# Nanobody substitutions against a SleB domain protein

The target is a cell wall hydrolase SleB domain-containing protein from Alphaproteobacteria.

Target sequence: MRVAKSKLQTAACIAAMALILTGCSMSGRHSELECMERAMYFESNRSSRDGMIAVGSVVMNRVNSNQFPDSVCGVVGQKGQFAKGILSSKMSSSALPRVQEAARAVLRGERHPLAGGAQFFHQAGYRFPYDNMHYVLVAGGNAFYEKRKSYLVTQPVPPQATEGITGR

Starting nanobody, numbered sequentially: QVQLVESGGGLVQAGDSLRLSCAASGRTSSLISMGWFRQAPGKERERVASIITFIGETDYADSVKGRFTISRDNAKRTLYLQMNTLKPEDTAVYYCAAETSSGTYYWGQGTQVTVSS

This is the structural model for those sequences.
Amino acid sequence: MRVAKSKLQTAACIAAMALILTGCSMSGRHSELECMERAMYFESNRSSRDGMIAVGSVVMNRVNSNQFPDSVCGVVGQKGQFAKGILSSKMSSSALPRVQEAARAVLRGERHPLAGGAQFFHQAGYRFPYDNMHYVLVAGGNAFYEKRKSYLVTQPVPPQATEGITGR
Amino acid sequence: QVQLVESGGGLVQAGDSLRLSCAASGRTSSLISMGWFRQAPGKERERVASIITFIGETDYADSVKGRFTISRDNAKRTLYLQMNTLKPEDTAVYYCAAETSSGTYYWGQGTQVTVSS
């Protein structure tokens, strides 16, 4: 189940860190690179570069927004937003080099061309009754969307899955 | 929305060292890279050194490799340029710059470095 689903506790999506937070993350002691790797590893199909870059694009869209924590580790470690154990579970798959390459690419500035301002995703194939979901792409087993006022939603249904855009 | 303030410039002799600082403020979380540029009289502005903020990878112009070191103190949100073995050819106004993921650049006011022979 995808941690970033808007179905989770509504309070979890609002910047719980509205307080003057210390600039140092004490949980996990992960580098910003490692936190990005973990988001891609645990939230996406690790054989899909498009899916991993899209997850990374969502993470960075959140970092760039004042509604979310202002670091990669802050966003990825935000309670209730991503896979349980995302900052502690072992990453032992043979796909790890592909994850590491995709994470570095996003941190150098790569974004999925179709991700736009998407700050949310859920497992592809699931349907939700909300009228504020503007879908932008399906990749790596996830459907990616922006939350919009309902009258601004022009794509309320996930598009057909697309792969190969970021990898050639 | 990002402000950059350089300091540390001055007049030095050839062979001396100098350290430039750039204090960053505002929405610095959106920055993907920071760097130092310089412009000598009658010449185009050139990149001297850069760093990818999230992963710490650095790059240098050939003319300064081995002599200059870029670094960043994340806690202080400060970018540094350590300039060793300065030459008269290094005389320029040095600018701190930062790039967002959207391609927007922010620039400091510049600090003069003058290296006399």
């Amino acid at each position: 189940m995808r941690v970033a689903k808007s179905k989770l506790q509504t309070a979890a999506c609002i910047a719980a860190m509205a307080l003057i937070l210390t600039g140092c993350s004490m949980s996990g002691r992960h580098s910003e690179l490692e936190c990005m790797e973990r988001a891609m590893y645990f939230e996406s199909n690790r054989s899909s570069r498009d899916g991993m870059i899209a997850v990374g694009s969502v993470v960075m869209n959140r970092v760039n927004s004042n509604q979310f924590p202002d670091s990669v580790c802050g966003v990825v470690g935000q309670k209730g937003q991503f896979a349980k154990g995302i900052l502690s579970s072992k990453m032992s798959s043979s796909a790890l080099p592909r994850v590491q390459e995709a994470a570095r690419a996003v941190l150098r500035g790569e974004r999925h061309p179709l991700a736009g301002g998407a700050q949310f995703f859920h497992q592809a194939g699931y349907r939700f009754p909300y009228d504020n979901m503007h879908y932008v792409l399906v990749a790596g087993g996830n459907a990616f969307y922006e939350k919009r006022k309902s009258y601004l939603v022009t794509q309320p249904v996930p598009p057909q899955a697309t792969e190969g855009i970021t990898g050639r | 929305q990002v402000q950059l303030v350089e300091s540390g410039g001055g007049l030095v002799q050839a062979g001396d060292s100098l350290r430039l600082s750039c204090a960053a403020s505002g929405r610095t979380s959106s920055l993907i890279s920071m760097g130092w540029f310089r412009q000598a009289p009658g010449k185009e502005r050139e990149r001297v050194a850069s760093i990818i903020t999230f992963i710490g990878e650095t790059d240098y112009a050939d003319s300064v490799k081995g002599r200059f070191t870029i670094s960043r103190d994340n806690a202080k949100r400060t970018l540094y340029l350590q300039m060793n073995t300065l030459k008269p050819e290094d005389t320029a106004v040095y600018y701190c710059a930062a790039e967002t993921s959207s391609g927007t650049y922010y620039w400091g006011q510049g600090t003069q470095v003058t290296v006399s022979s």

All structures and binding outcomes here are computed predictions, with no experimental measurement behind them.

## Trial 1

R27V+S30N+I32Y, all in the nanobody's CDR1, scores far below the starting design, which remains the incumbent. Originally, R27 grazes target N64, S65 and N66, S30 grazes N64, and I32 lies at the edge of target L107, R108, G109 and R111. The variant cannot be placed reliably, and no single substitution can be blamed.

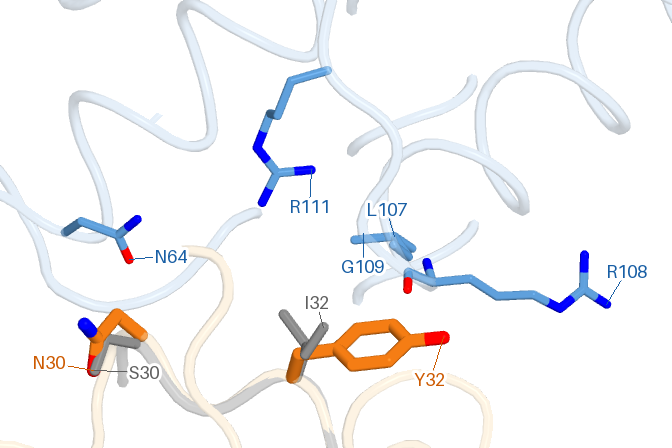
I32Y and S30N, overlaid on the earlier pose near N64, L107 and R108, with old side chains gray, new ones orange and target residues blue. The close-ups each come from a single predicted structure, whose polar contacts are dashed; the text follows the consensus of the predictions, so the two can differ.

## Trial 2

I32K alone scores below the incumbent and leaves the binding pose uncertain. Lysine puts a positive charge where isoleucine lightly touched target R108 and R111, so repulsion is a plausible cause.

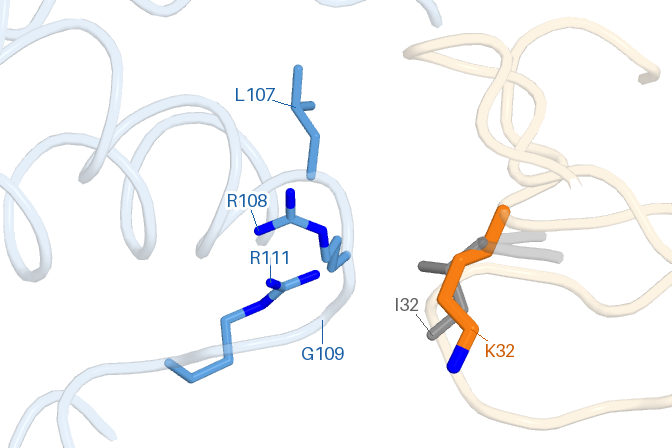
I32K beside target L107, R108, G109 and R111.

## Trial 3

S30I+F54R+E99R scores above the incumbent and replaces it. In CDR2, F54 lay against target E32, M60, V72 and L107. R54 gives up V72, keeps the others and forms a salt bridge with E32, plausibly a better match for a site that mixes acidic and nonpolar groups.

Binder I30 rests against target N64 more firmly than serine did, while R99 in CDR3 brushes target R108, where glutamate had no steady contact. Binder I32 gains target G109, but S29 loses target D70 and I55 loses target R108. The improvement belongs to the combination.

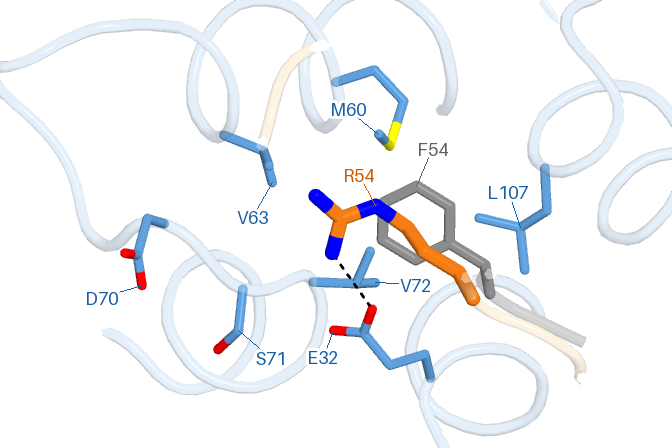
F54R among target E32, M60, V72 and L107.

## Trial 4

With R54Q, the design scores far below the incumbent and has no dependable pose. Glutamine is shorter than arginine and neutral, so it cannot form the salt bridge to target E32. The result suggests that polarity alone is insufficient here.

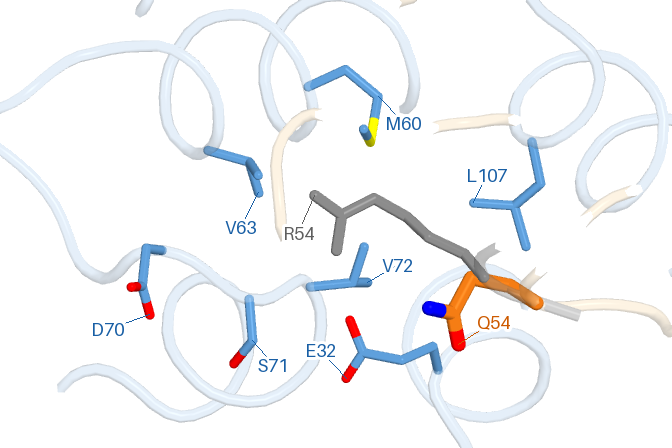
R54Q near target E32, M60 and L107.

## Trial 5

I30F+I32V+S101Y scores below the incumbent. Binder F30 keeps the contact with target N64, while the smaller V32 retains target R108 but loses G109. In CDR3, Y101 adds target M60 and R111 to the G109 contact that serine made. This wider reach brings no net benefit, although the individual effects cannot be separated.

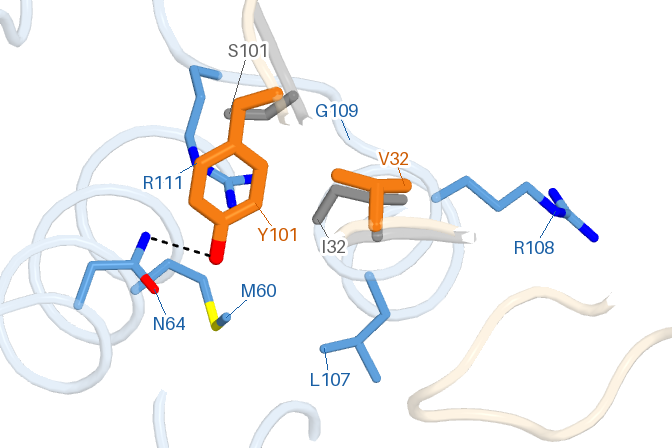
S101Y and I32V with target M60, N64, R108, G109 and R111.

## Trial 6

The CDR2 substitution E57W scores far below the incumbent. Binder E57 forms salt bridges with R104 and R108, which sit one turn apart on a target helix. Tryptophan replaces that charge with a bulky ring, and the lost pairing probably explains why no reliable complex emerges.

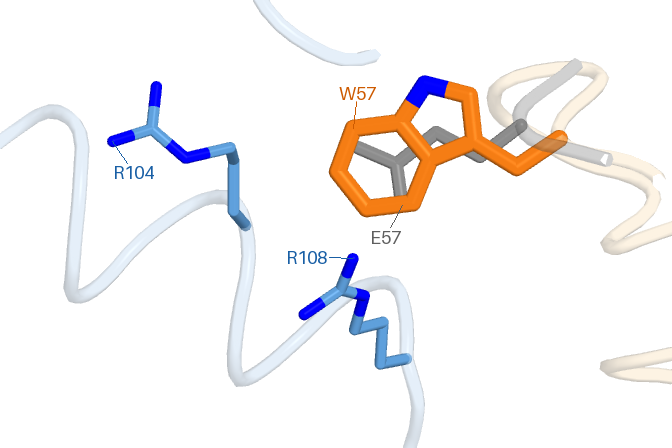
E57W opposite target R104 and R108.

## Trial 7

R54K keeps the positive charge yet scores below the incumbent. Lysine still lies against target M60 and L107, but it loses all contact with E32, including the salt bridge. Arginine's longer reach and broad guanidinium group may be what lets it engage the acid while touching the nonpolar residues.

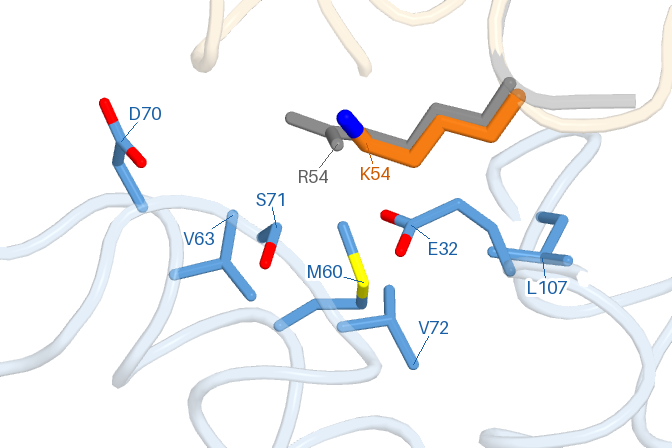
R54K near target E32, M60 and L107.

## Trial 8

I55L, in CDR2, scores above the incumbent and is carried forward. Leucine preserves isoleucine's contacts with target L33 and L107 and adds R104, while binder R54 loses target M60. The two side chains are the same size, so moving the branch farther from the backbone probably improves the fit against these helical residues.

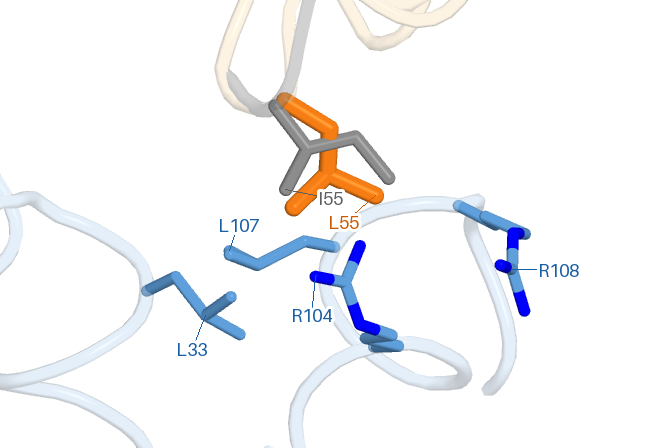
I55L with target L33, R104, L107 and R108, the old binder overlaid on the new pose.

## Trial 9

L55F scores far below the incumbent, and its placement on the target is unresolved. Phenylalanine is also hydrophobic, but its rigid ring may be too large for the space leucine occupies between target L33, R104 and L107.

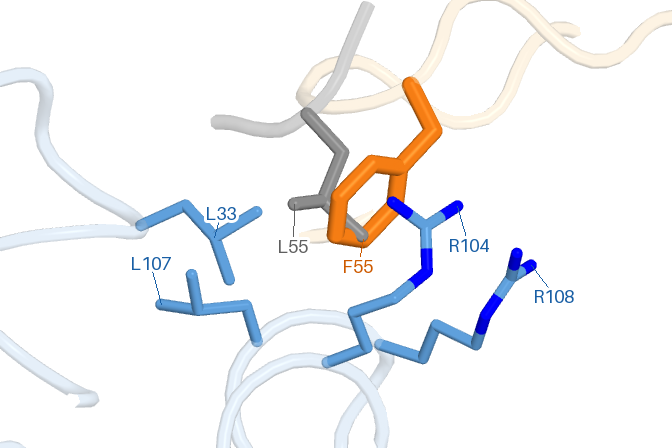
L55F beside target L33, R104 and L107.

## Trial 10

The smaller substitution L55V also scores far below the incumbent. Valine touches only target L107, losing L33 and R104, and binder R54's recovered contact with target M60 does not compensate. Valine appears too short to span this site.

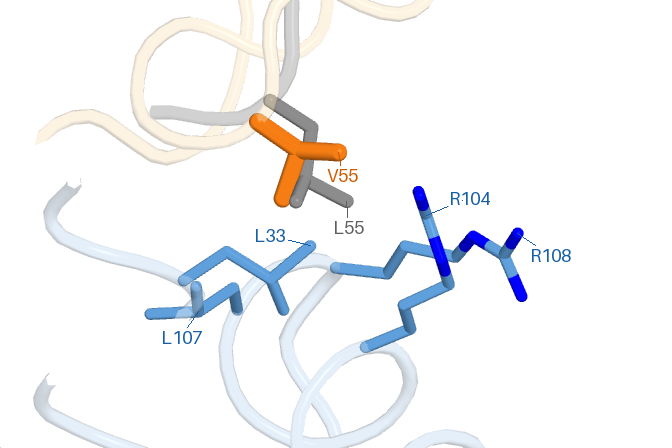
L55V beside target L33, R104 and L107.

## Trial 11

R27D+I32T+I52Q scores far below the incumbent and yields no trustworthy pose. In the incumbent, R27 hydrogen-bonds to target N66 and the backbone of N64, I32 lies against target R108 and G109, and I52 in CDR2 skims target L107 and R108. The substitutions reverse a charge and make two nonpolar positions polar, and any of these changes could contribute.

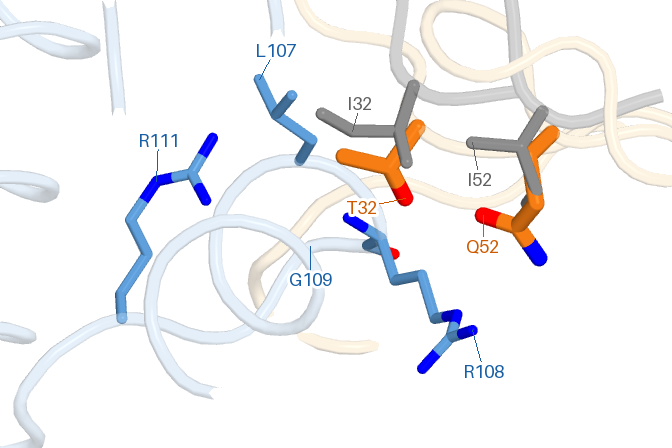
I32T and I52Q near target L107, R108, G109 and R111.

## Trial 12

S101I scores above the incumbent and takes its place. Serine contacted the target loop residues G109 and R111, whereas isoleucine sits against helical M60, V63 and N64. Binder S29 regains target D70, while I30 loses target N64 and I32 loses target G109. An aliphatic side chain plausibly suits the nonpolar surface of M60 and V63 well enough to outweigh these losses.

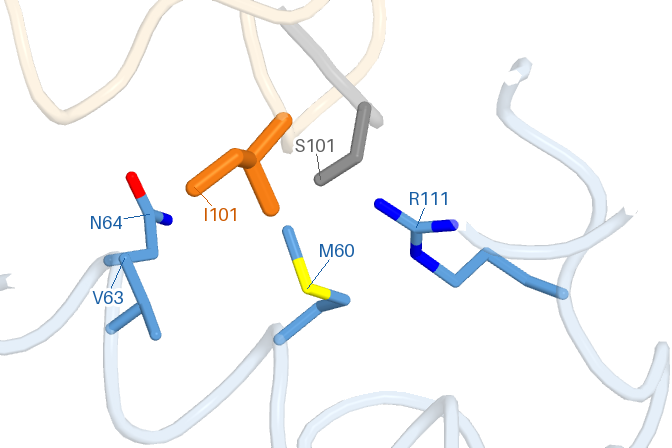
S101I with target M60, V63, N64 and R111, the old binder overlaid on the new pose.

## Trial 13

Together, I30E+R99T+I101T scores far below the incumbent, with no reliably modelled complex. Binder I30 only grazed target N64, and R99 only grazed target R108 and G109. Replacing I101, which lay against target M60, V63 and N64, with a smaller, polar threonine is therefore a likely contributor, but it is not tested alone.

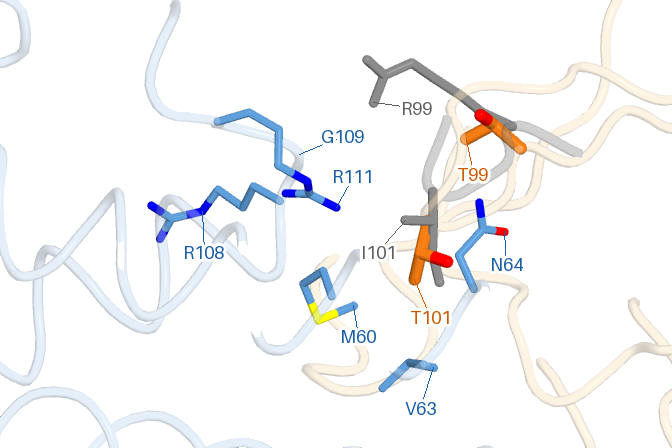
I101T and R99T, overlaid on the earlier pose near target M60, V63, N64 and R108.

## Trial 14

L55F, now in the design carrying I101, again scores far below the incumbent. Leucine still contacts target L33, R104 and L107, and the phenylalanine variant again cannot be positioned with confidence. The repeat supports a limit on bulk at this position.

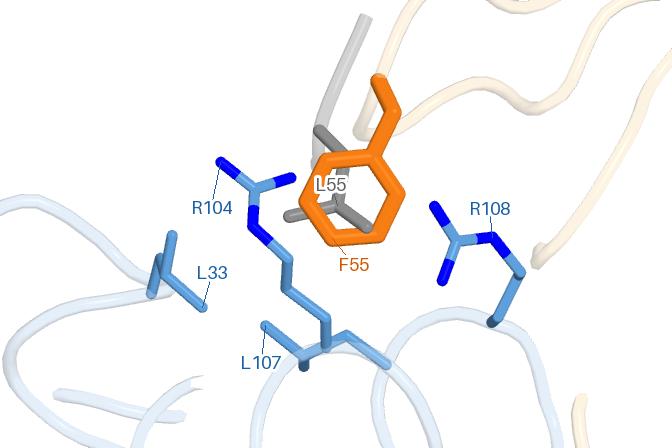
L55F with target L33, R104, L107 and R108.

## Trial 15

I52Y scores far below the incumbent. Tyrosine rests against target R108 just as isoleucine does, so the local contact does not explain the drop. Elsewhere, binder R27 loses its hydrogen bond to target N66 and I101 loses target V63, suggesting that the larger ring shifts how the nanobody sits.

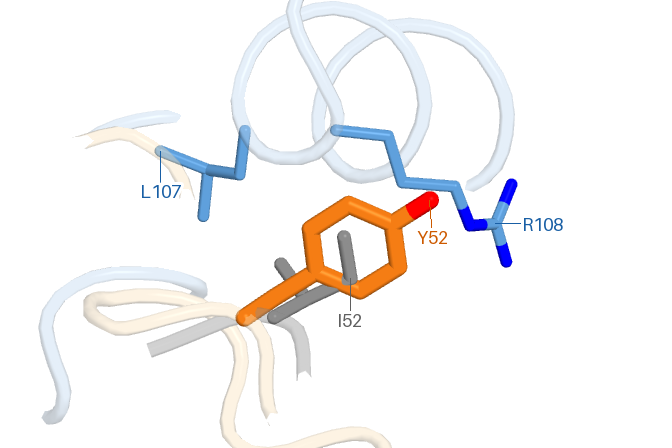
I52Y next to target L107 and R108.

## Trial 16

S29Q, in CDR1, scores below the incumbent. Glutamine keeps serine's contact with target D70 and adds V63, while binder R54 gains target M60 and I101 gains target G109. However, binder R27 loses its hydrogen bonds to target N66 and the backbones of V63 and S65. The longer side chain may disturb R27, trading those bonds for less useful contacts.

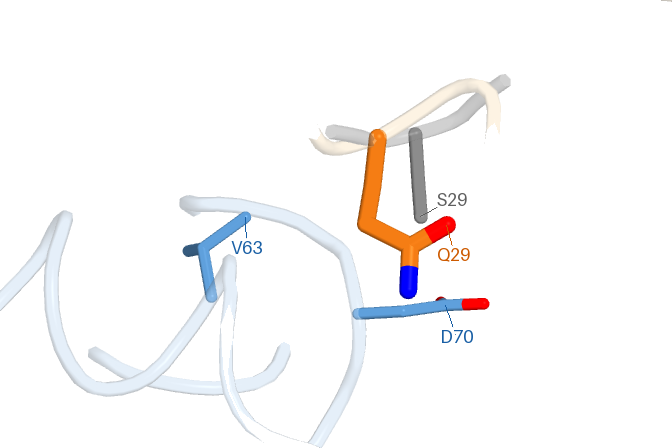
S29Q beside target V63 and D70.

## The final design and what the target favors

The best design is the incumbent from trial 12, which carries S30I+F54R+I55L+E99R+S101I. It scores far above the starting nanobody, and its interface is predicted with confidence.

Final sequence: QVQLVESGGGLVQAGDSLRLSCAASGRTSILISMGWFRQAPGKERERVASIITRLGETDYADSVKGRFTISRDNAKRTLYLQMNTLKPEDTAVYYCAARTISGTYYWGQGTQVTVSS

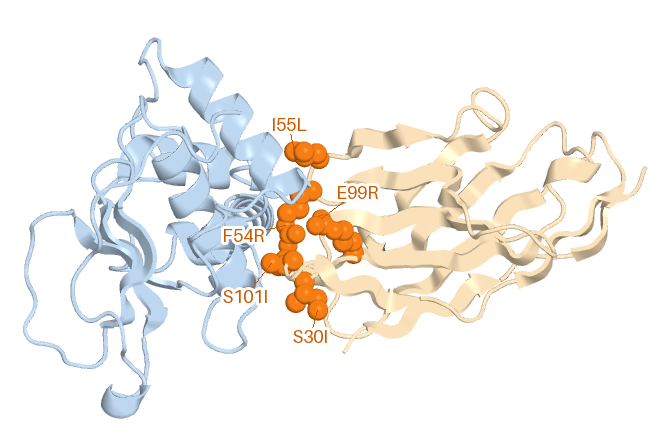
The whole final complex, with the target pale blue, the binder pale orange and side chains that differ from the start as orange spheres.

The predictions favor a CDR2 that matches the target's charges: arginine at binder position 54 for target E32, and glutamate at 57 for target R104 and R108. Between them, position 55 does best with leucine, which spans target L33, R104 and L107. Isoleucine suits position 52, against target R108, and CDR3 position 101, against target M60, V63 and N64.

In CDR1, the modelled interface favors a small serine at 29 beside target D70. It also retains arginine at 27, which hydrogen-bonds to target N66 and the backbone of V63 to S65. The separate value of binder I30 and R99 is unresolved, since neither is changed alone or makes a firm final contact.

The predictions argue against lysine at binder position 32, lysine or glutamine at 54, valine at 55, glutamine at 29, and aromatic replacements at 52, 55 or 57. Added contacts are not enough when they come at the expense of existing hydrogen bonds.